# Editing a nanobody against a bacterial DUF5659 protein

The target was a bacterial DUF5659 domain-containing protein, possibly a single domain of it.

Target sequence: MEQNNLWRCKDLYLAAFVYSQGKELTKVEREGKTCWFVFANPNALCEELQAAYWANRGQTPPKVFADAIRSLKDLIFAQA

Starting nanobody (residues numbered sequentially, not by an antibody scheme): EVQLVESGGGLVQAGGSLRLSCVASGIISENKAMAWYRQPPGNERDWVATILRTLIQYADSVKGRFTVSRDNAKNTLYLQMNSLEPEDTATYYCWDYRNKIWGQGTLVTVSS

Here is the predicted structure of the unmutated complex.
Amino acid sequence: MEQNNLWRCKDLYLAAFVYSQGKELTKVEREGKTCWFVFANPNALCEELQAAYWANRGQTPPKVFADAIRSLKDLIFAQA
Amino acid sequence: EVQLVESGGGLVQAGGSLRLSCVASGIISENKAMAWYRQPPGNERDWVATILRTLIQYADSVKGRFTVSRDNAKNTLYLQMNSLEPEDTATYYCWDYRNKIWGQGTLVTVSS
Repeated sequence: MEQNNLWRCKDLYLAAFVYSQGKELTKVEREGKTCWFVFANPNALCEELQAAYWANRGQTPPKVFADAIRSLKDLIFAQA
Repeated sequence: EVQLVESGGGLVQAGGSLRLSCVASGIISENKAMAWYRQPPGNERDWVATILRTLIQYADSVKGRFTVSRDNAKNTLYLQMNSLEPEDTATYYCWDYRNKIWGQGTLVTVSS
């Protein structure tokens, strides 16, 4: 069964890495105090990025990564 | 110095439409979150919508009636408001989360 080709994570820095790779953020889901970042995931590319990230083999320009972190933080604090 | 100027408010009958604009004096990057808020008379500011890249989130009270868009070439954020109700009466503000700056606001009055 195909699962809508979505991948989600709650780790801000992993999400920022995936975002910095140009992956499409399709929504933010909130479960209590937890924010899930939901990405489009054709061809299971987000799982490959996740594996690289945790293996300390992720590569992205430093400023792009820093800006991604900032943008996702701004997004999750958008609701007052 | 980034400044935000809202415009497009006015008096409209219930069921009508308005389009608000928020013009920034600095560059609005698509990778920078921007938002619309509104303040009904005598009440606190309420969140209306947020945009980051192509992701737009709406408050439940406006979903399906309001649409946010961005024109990066003009440094302008828009709020298209359709099917307006008297409860939408408020001063509408745009918000820059990165710089923590509000605009001056534009008043929308929806009469029944």

All structures and outcomes below were computed, and none was measured experimentally.

## Step 1: N to R at position 31

In CDR1 of the starting design, the first template, N31 hydrogen-bonded to the target's Y19 and, through its backbone, to S71. Changing it to R was predicted to diminish binding, so the template stayed. The variant could not be placed reliably on the target. Long, charged R may have been a poor fit for a site that suited a compact polar side chain.

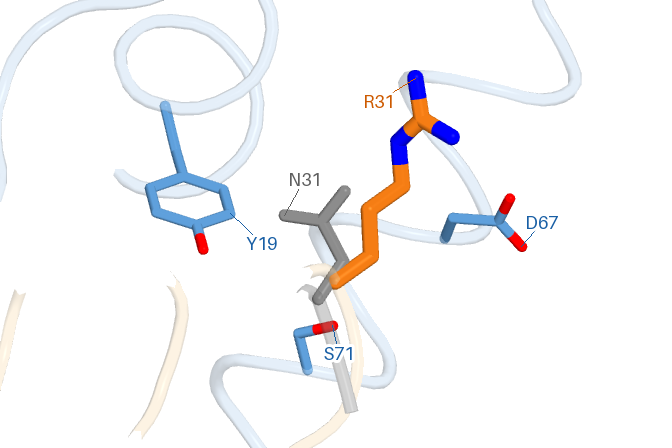
N to R at position 31, with the old side chain in gray, the new one in orange and target residues Y19, D67 and S71 in blue. Here and below, any dashes link polar atoms that lie close in one sampled model; the discussion ignores those that don't recur across predictions.

## Step 2: R to D at position 98

R98 in CDR3 formed a salt bridge with the target's D74, hydrogen-bonded to S71 and lay against R70 despite their shared charge. The edit to D was predicted to be deleterious and was dropped. No trustworthy pose emerged, possibly because the new carboxylate was repelled by the target's D67 and D74.

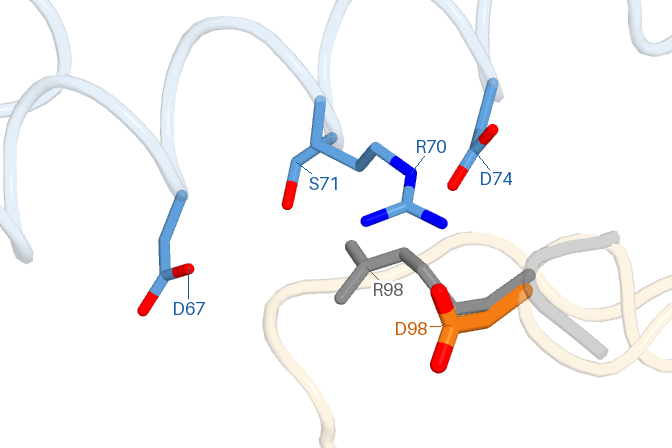
R to D at position 98, overlaid on the template's pose, with target D67, R70, S71 and D74.

## Step 3: Q to H at position 57

Q57 in CDR2 only grazed the target's V28 and L75. With H in its place, the nanobody was a poorer predicted binder, and Q was retained. The variant's placement was uncertain, and such light original contacts did not explain the loss.

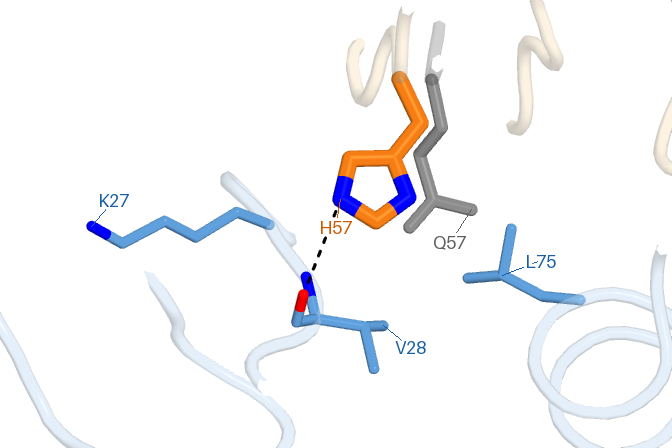
Q to H at position 57, near target K27, V28 and L75.

## Step 4: Y to F at position 97

Y97 in CDR3 rested against the target's D74 and A78 and hydrogen-bonded to the A78 backbone. On changing it to F, the modelled interaction got stronger, and this variant became the template.

F97 kept the packing without the hydrogen bond. The binder's W47 also reached A78, while its N31 lost the bond to Y19. The surface around A78 may favor nonpolar contact over a hydroxyl that must shed water to bind.

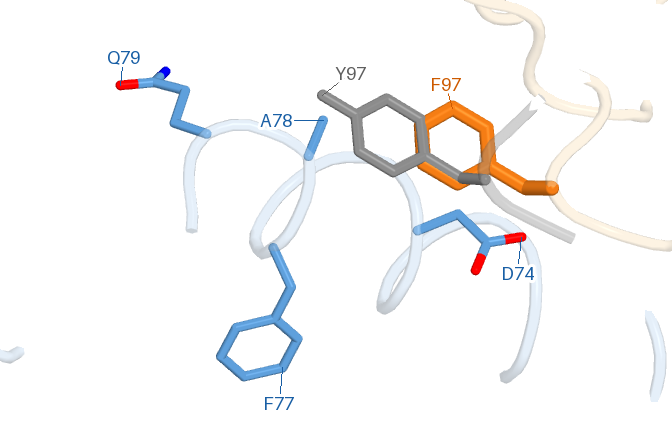
Y to F at position 97, beside target D74, F77, A78 and Q79.

## Step 5: L to Y at position 55

L55 in CDR2 nestled against the target's L25, K27 and L75. Substituting Y was predicted to diminish binding, and the template was unchanged. Y55 touched T26, K27, V28 and L75 and hydrogen-bonded to the V28 backbone, but it left L25. The new contacts apparently did not make up for leucine's fit between the target's leucines.

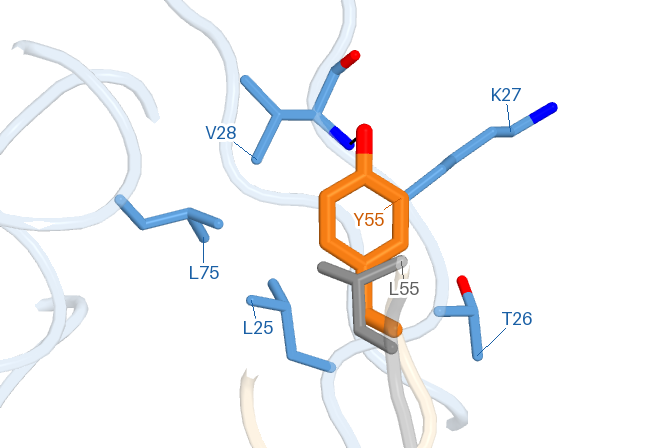
L to Y at position 55, with target L25, T26, K27, V28 and L75.

## Step 6: R to K at position 98

In the current template, the binder's R98 paired with the target's D67, still lying against R70 and bonding to S71. The edit to K was predicted to be neutral and was not adopted. K98 merely brushed R70, which suggested that arginine's polar contacts brought little net benefit, perhaps being offset by repulsion from R70.

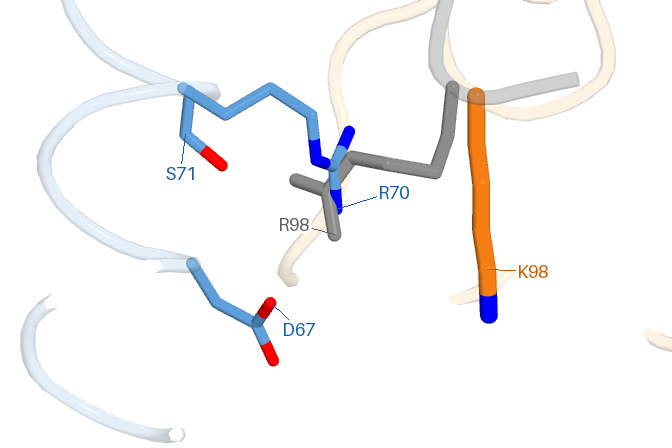
R to K at position 98, near target D67, R70 and S71.

## Step 7: Q to E at position 57

The binder's Q57 now leaned on the target's L75. Replacing it with E was predicted to boost binding, and the edit joined F97 in the template. E57 formed a salt bridge with the target's R30. Since Q and E are nearly the same shape, the added negative charge was the likely source of the gain.

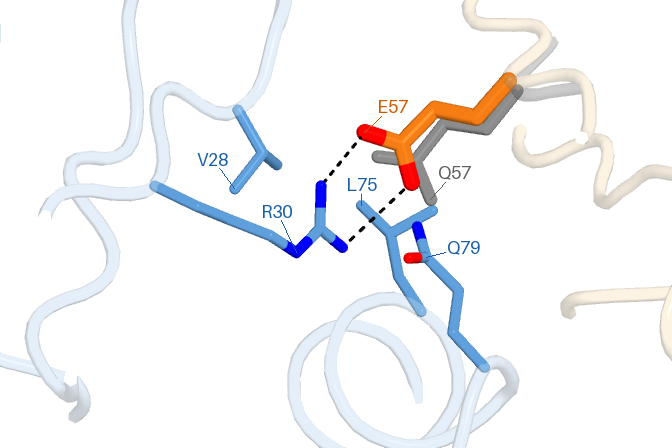
Q to E at position 57, with target V28, R30, L75 and Q79.

## Step 8: R to Y at position 53

R53 in CDR2 lay along the target's Y19 and hydrogen-bonded to its side chain and to the backbones of Y19 and K23. The Y variant was a poorer predicted binder and was set aside.

Y53 hardly reached Y19, although the binder's T54 gained a hydrogen bond to the target's E24. A rigid ring probably could not follow Y19 as arginine's long, flexible side chain had.

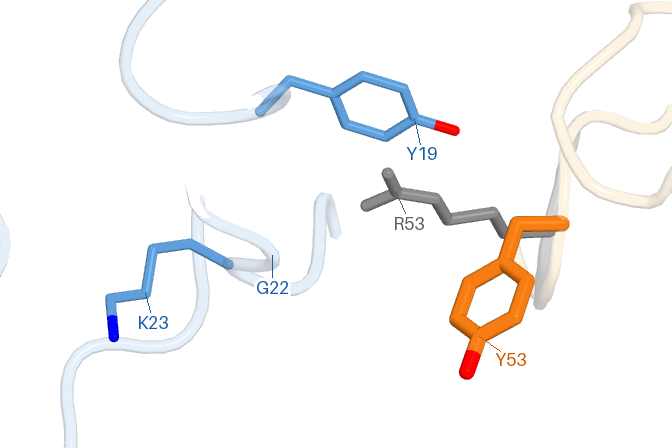
R to Y at position 53, beside target Y19, G22 and K23.

## Step 9: A to V at position 33

A33 in CDR1 made only glancing contact with the target's S71 and D74. The edit to V was predicted to be beneficial, so the template now carried V33, E57 and F97.

V33 fitted against S71, D74 and L75, probably filling space that alanine had left along this helix. The binder's N31 regained its bond to Y19. Contacts lost from W47 to A78, T50 to L75 and R53 to the Y19 backbone were apparently affordable.

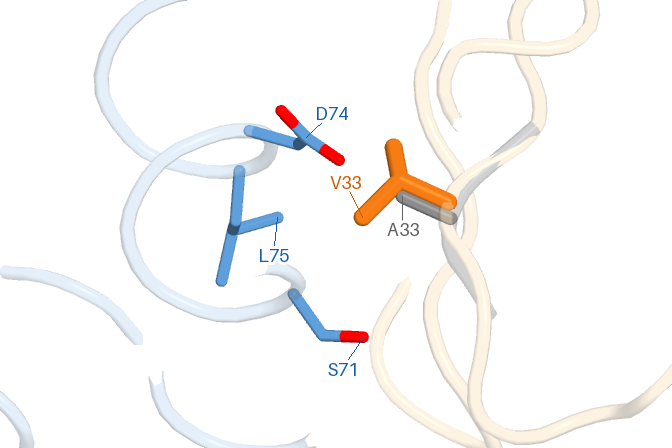
A to V at position 33, against target S71, D74 and L75.

## Step 10: L to K at position 52

L52 in CDR2 sat among the target's Y19, S71 and L75. With K there, the modelled interaction got much weaker, and the edit was discarded. No dependable pose was found. The likely cause was a charge forced into a largely hydrophobic site with no acidic partner.

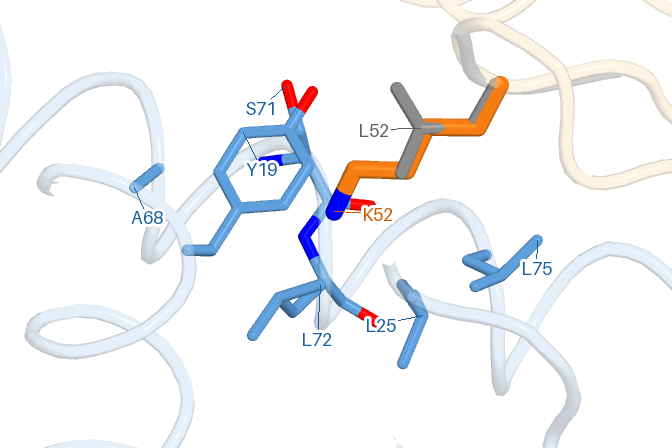
L to K at position 52, overlaid on the template's pose, with target Y19, L25, A68, S71, L72 and L75.

## Step 11: R to E at position 98

The binder's R98 still contacted the target's D67, R70 and S71. Exchanging it for E was predicted to diminish binding, so R stayed.

E98 held no lasting contact with the target. The binder's K32 took over the salt bridge to D67, but N31 lost its bond to Y19 and R53 its bond to the K23 backbone. As with D, an acid seemed ill suited to the neighborhood of D67 and D74.

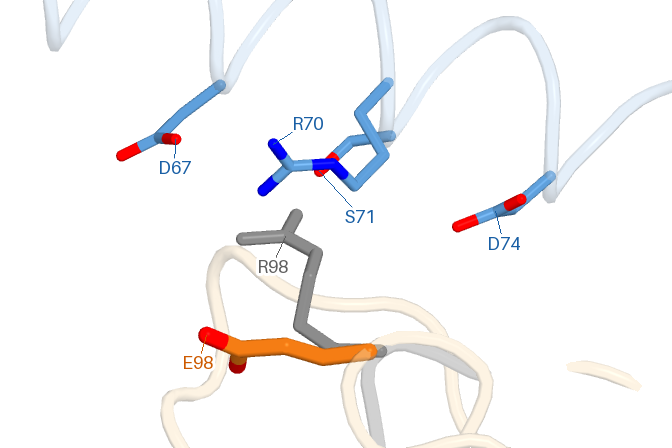
R to E at position 98, near target D67, R70, S71 and D74.

## Step 12: F to P at position 97

The binder's F97 covered the target's D74 and A78. With P, predicted binding was essentially unchanged, and the template kept F. P97 touched the same residues, while the binder's R98 moved its salt bridge from D67 to D74 and settled against that residue. Nonpolar contact seemed to matter more here than aromaticity.

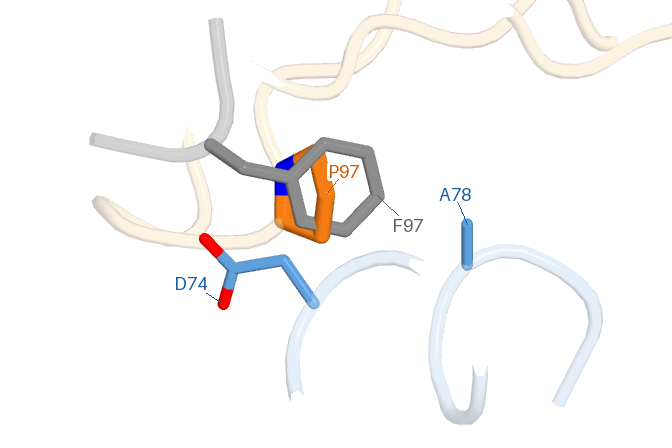
F to P at position 97, beside target D74 and A78.

## Step 13: N to R at position 31

The binder's N31, bonded to the target's Y19 and S71, was changed to R again, this time on the updated template. The edit was predicted to be deleterious and was not kept.

R31 preserved the backbone bond to S71 but made none to Y19. The binder's R53 lost its bond to the K23 backbone, while W47 regained A78. The longer side chain may have unsettled the arrangement around Y19.

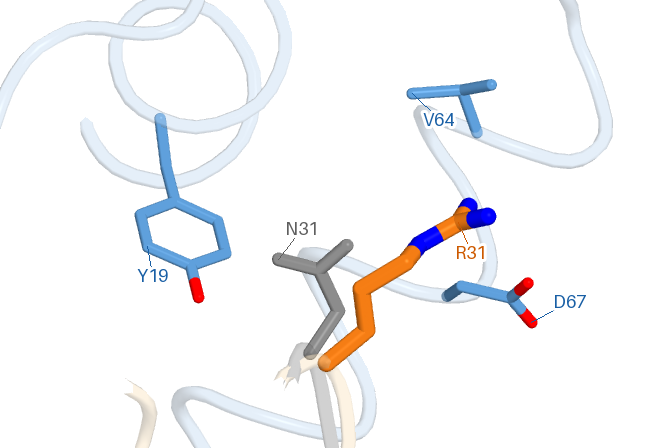
N to R at position 31, with target Y19, V64 and D67.

## Step 14: E to K at position 57

The binder's E57 paired with the target's R30 and also hydrogen-bonded to Q79. Reversing the charge with K gave a poorer predicted binder, and E remained.

K57 only skimmed Q79. The binder's Y37 lost its bond to the A78 backbone and L55 lost L75, though R53 regained the Y19 backbone. Together with the Q and H variants, this pointed to a preference for negative charge opposite R30.

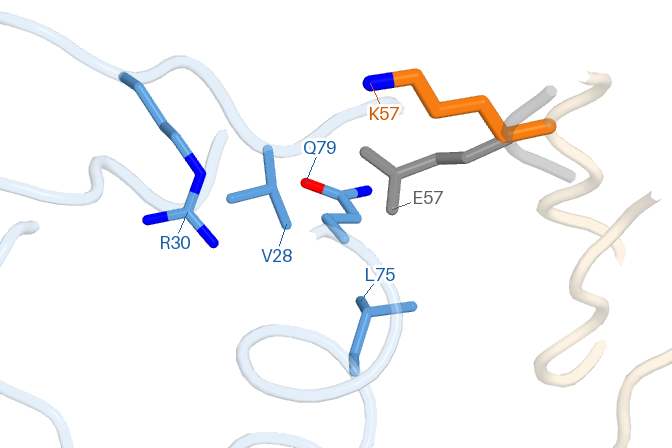
E to K at position 57, with target V28, R30, L75 and Q79.

## Step 15: T to P at position 54

T54 in CDR2 lightly touched the target's E24. The modelled interaction got weaker with P, and the template stood.

P54 pressed more closely on E24, but the binder's neighboring R53 lost its packing and side-chain bond with Y19, along with its bond to the K23 backbone. It gained only a bond to Y19 through its own backbone. Proline's constrained geometry probably reshaped the loop.

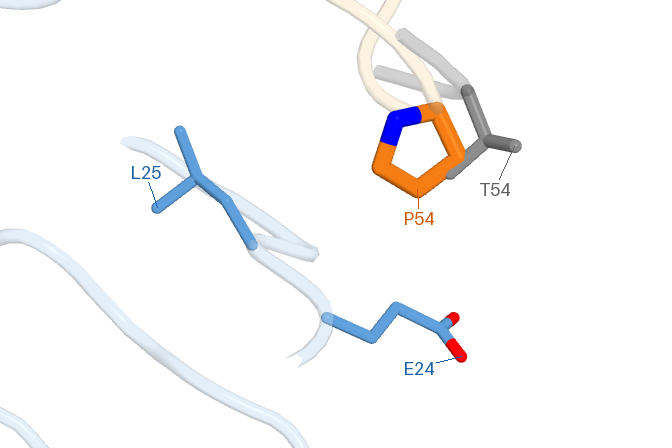
T to P at position 54, near target E24 and L25.

## Step 16: R to Y at position 98

The binder's R98, which engaged the target's D67, R70 and S71, was replaced with Y. This was predicted to be neutral and was not carried forward.

Y98 hydrogen-bonded to the target's K63 instead. The binder's W47 gained contact with A78, and E57 lost its bond to Q79. Positive charge thus appeared optional at position 98, where only the acids had been predicted to do harm.

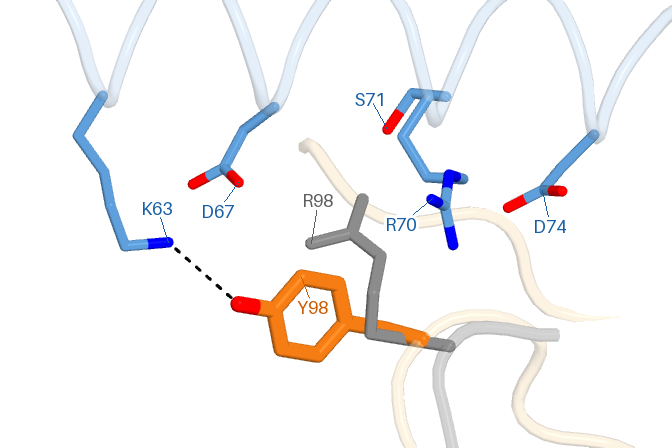
R to Y at position 98, with target K63, D67, R70, S71 and D74.

## Step 17: L to P at position 55

The binder's L55 bridged the target's L25, K27 and L75. The edit to P was predicted to diminish binding sharply and was rejected.

P55 scarcely touched T26. The binder's I56 moved onto L25, K27 and V28, while L52 came away from S71 and L75. The loop seemed to have shifted, costing both CDR2 leucines their hold on L75.

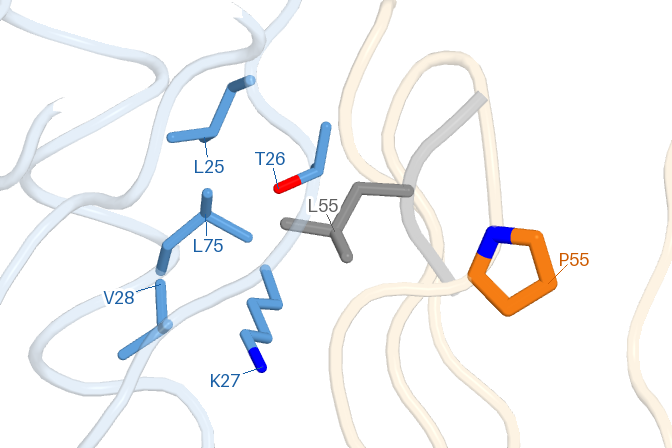
L to P at position 55, with target L25, T26, K27, V28 and L75.

## Step 18: T to L at position 54

The binder's T54, at the fringe of the target's E24, was changed to L. The variant was neither a better nor a poorer predicted binder, so T was retained.

L54 was just as loosely associated with E24. The binder's R53 lost its hydrogen bonds to Y19 and the K23 backbone but, unlike in the P54 variant, stayed packed against Y19. That packing may have mattered more than the bonds.

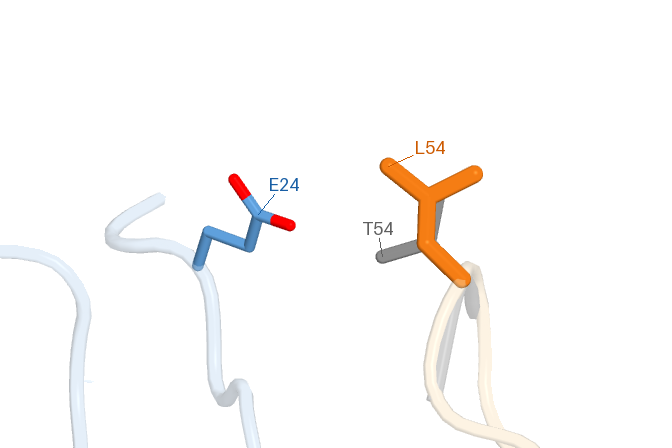
T to L at position 54, beside target E24.

## Step 19: L to I at position 52

The binder's L52, seated among the target's Y19, S71 and L75, was exchanged for its isomer I. The edit was predicted to be deleterious, and the template kept L.

I52 touched the same residues, but the binder's L55 lost L75. N31 traded its side-chain bond to Y19 for one through its backbone, and R53 gained a bond to the Y19 backbone. Branching closer to the main chain may have nudged the neighbors, suggesting that shape mattered here as well as hydrophobicity.

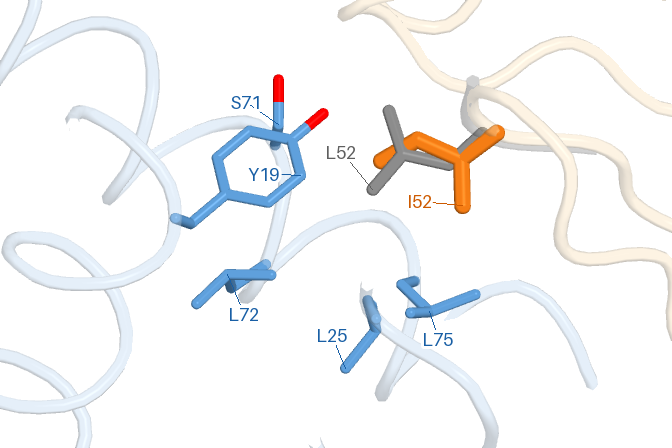
L to I at position 52, with target Y19, L25, S71, L72 and L75.

## The resulting design

The best design was the template from step 9, carrying A to V at position 33, Q to E at position 57 and Y to F at position 97. It was a far better predicted binder than the starting nanobody, with a moderately confident modelled interface.

Final sequence: EVQLVESGGGLVQAGGSLRLSCVASGIISENKVMAWYRQPPGNERDWVATILRTLIEYADSVKGRFTVSRDNAKNTLYLQMNSLEPEDTATYYCWDFRNKIWGQGTLVTVSS

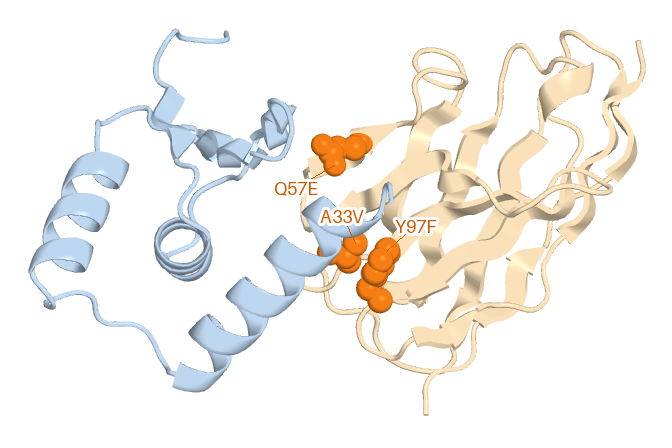
The whole final complex, with the target in pale blue, the binder in pale orange and side chains that differ from the start as orange spheres.

## What the predictions favored

The predictions favored close nonpolar packing along the target's helix from S71 to A78 and against nearby Y19 and L25. On the binder, that meant V at position 33, L at 52 and 55, and a nonpolar F or P at 97. The binder's Y37, W47 and T50 also contacted the target's A78 or Q79, but were never edited.

Around this core, the models preferred an acid at binder position 57, opposite the target's R30, and kept compact N31 and flexible R53 against the target's Y19. Position 98 accepted R, K or Y, and position 54 accepted T or L.

The edits to avoid, by these predictions, were above all K at 52 and P at 55. Also disfavored were acids at 98, K or H at 57, R at 31, I at 52, P at 54 and Y at 53 or 55. An extra hydrogen bond did not guarantee stronger predicted binding, and good shape fit and matched charge appeared to be better guides.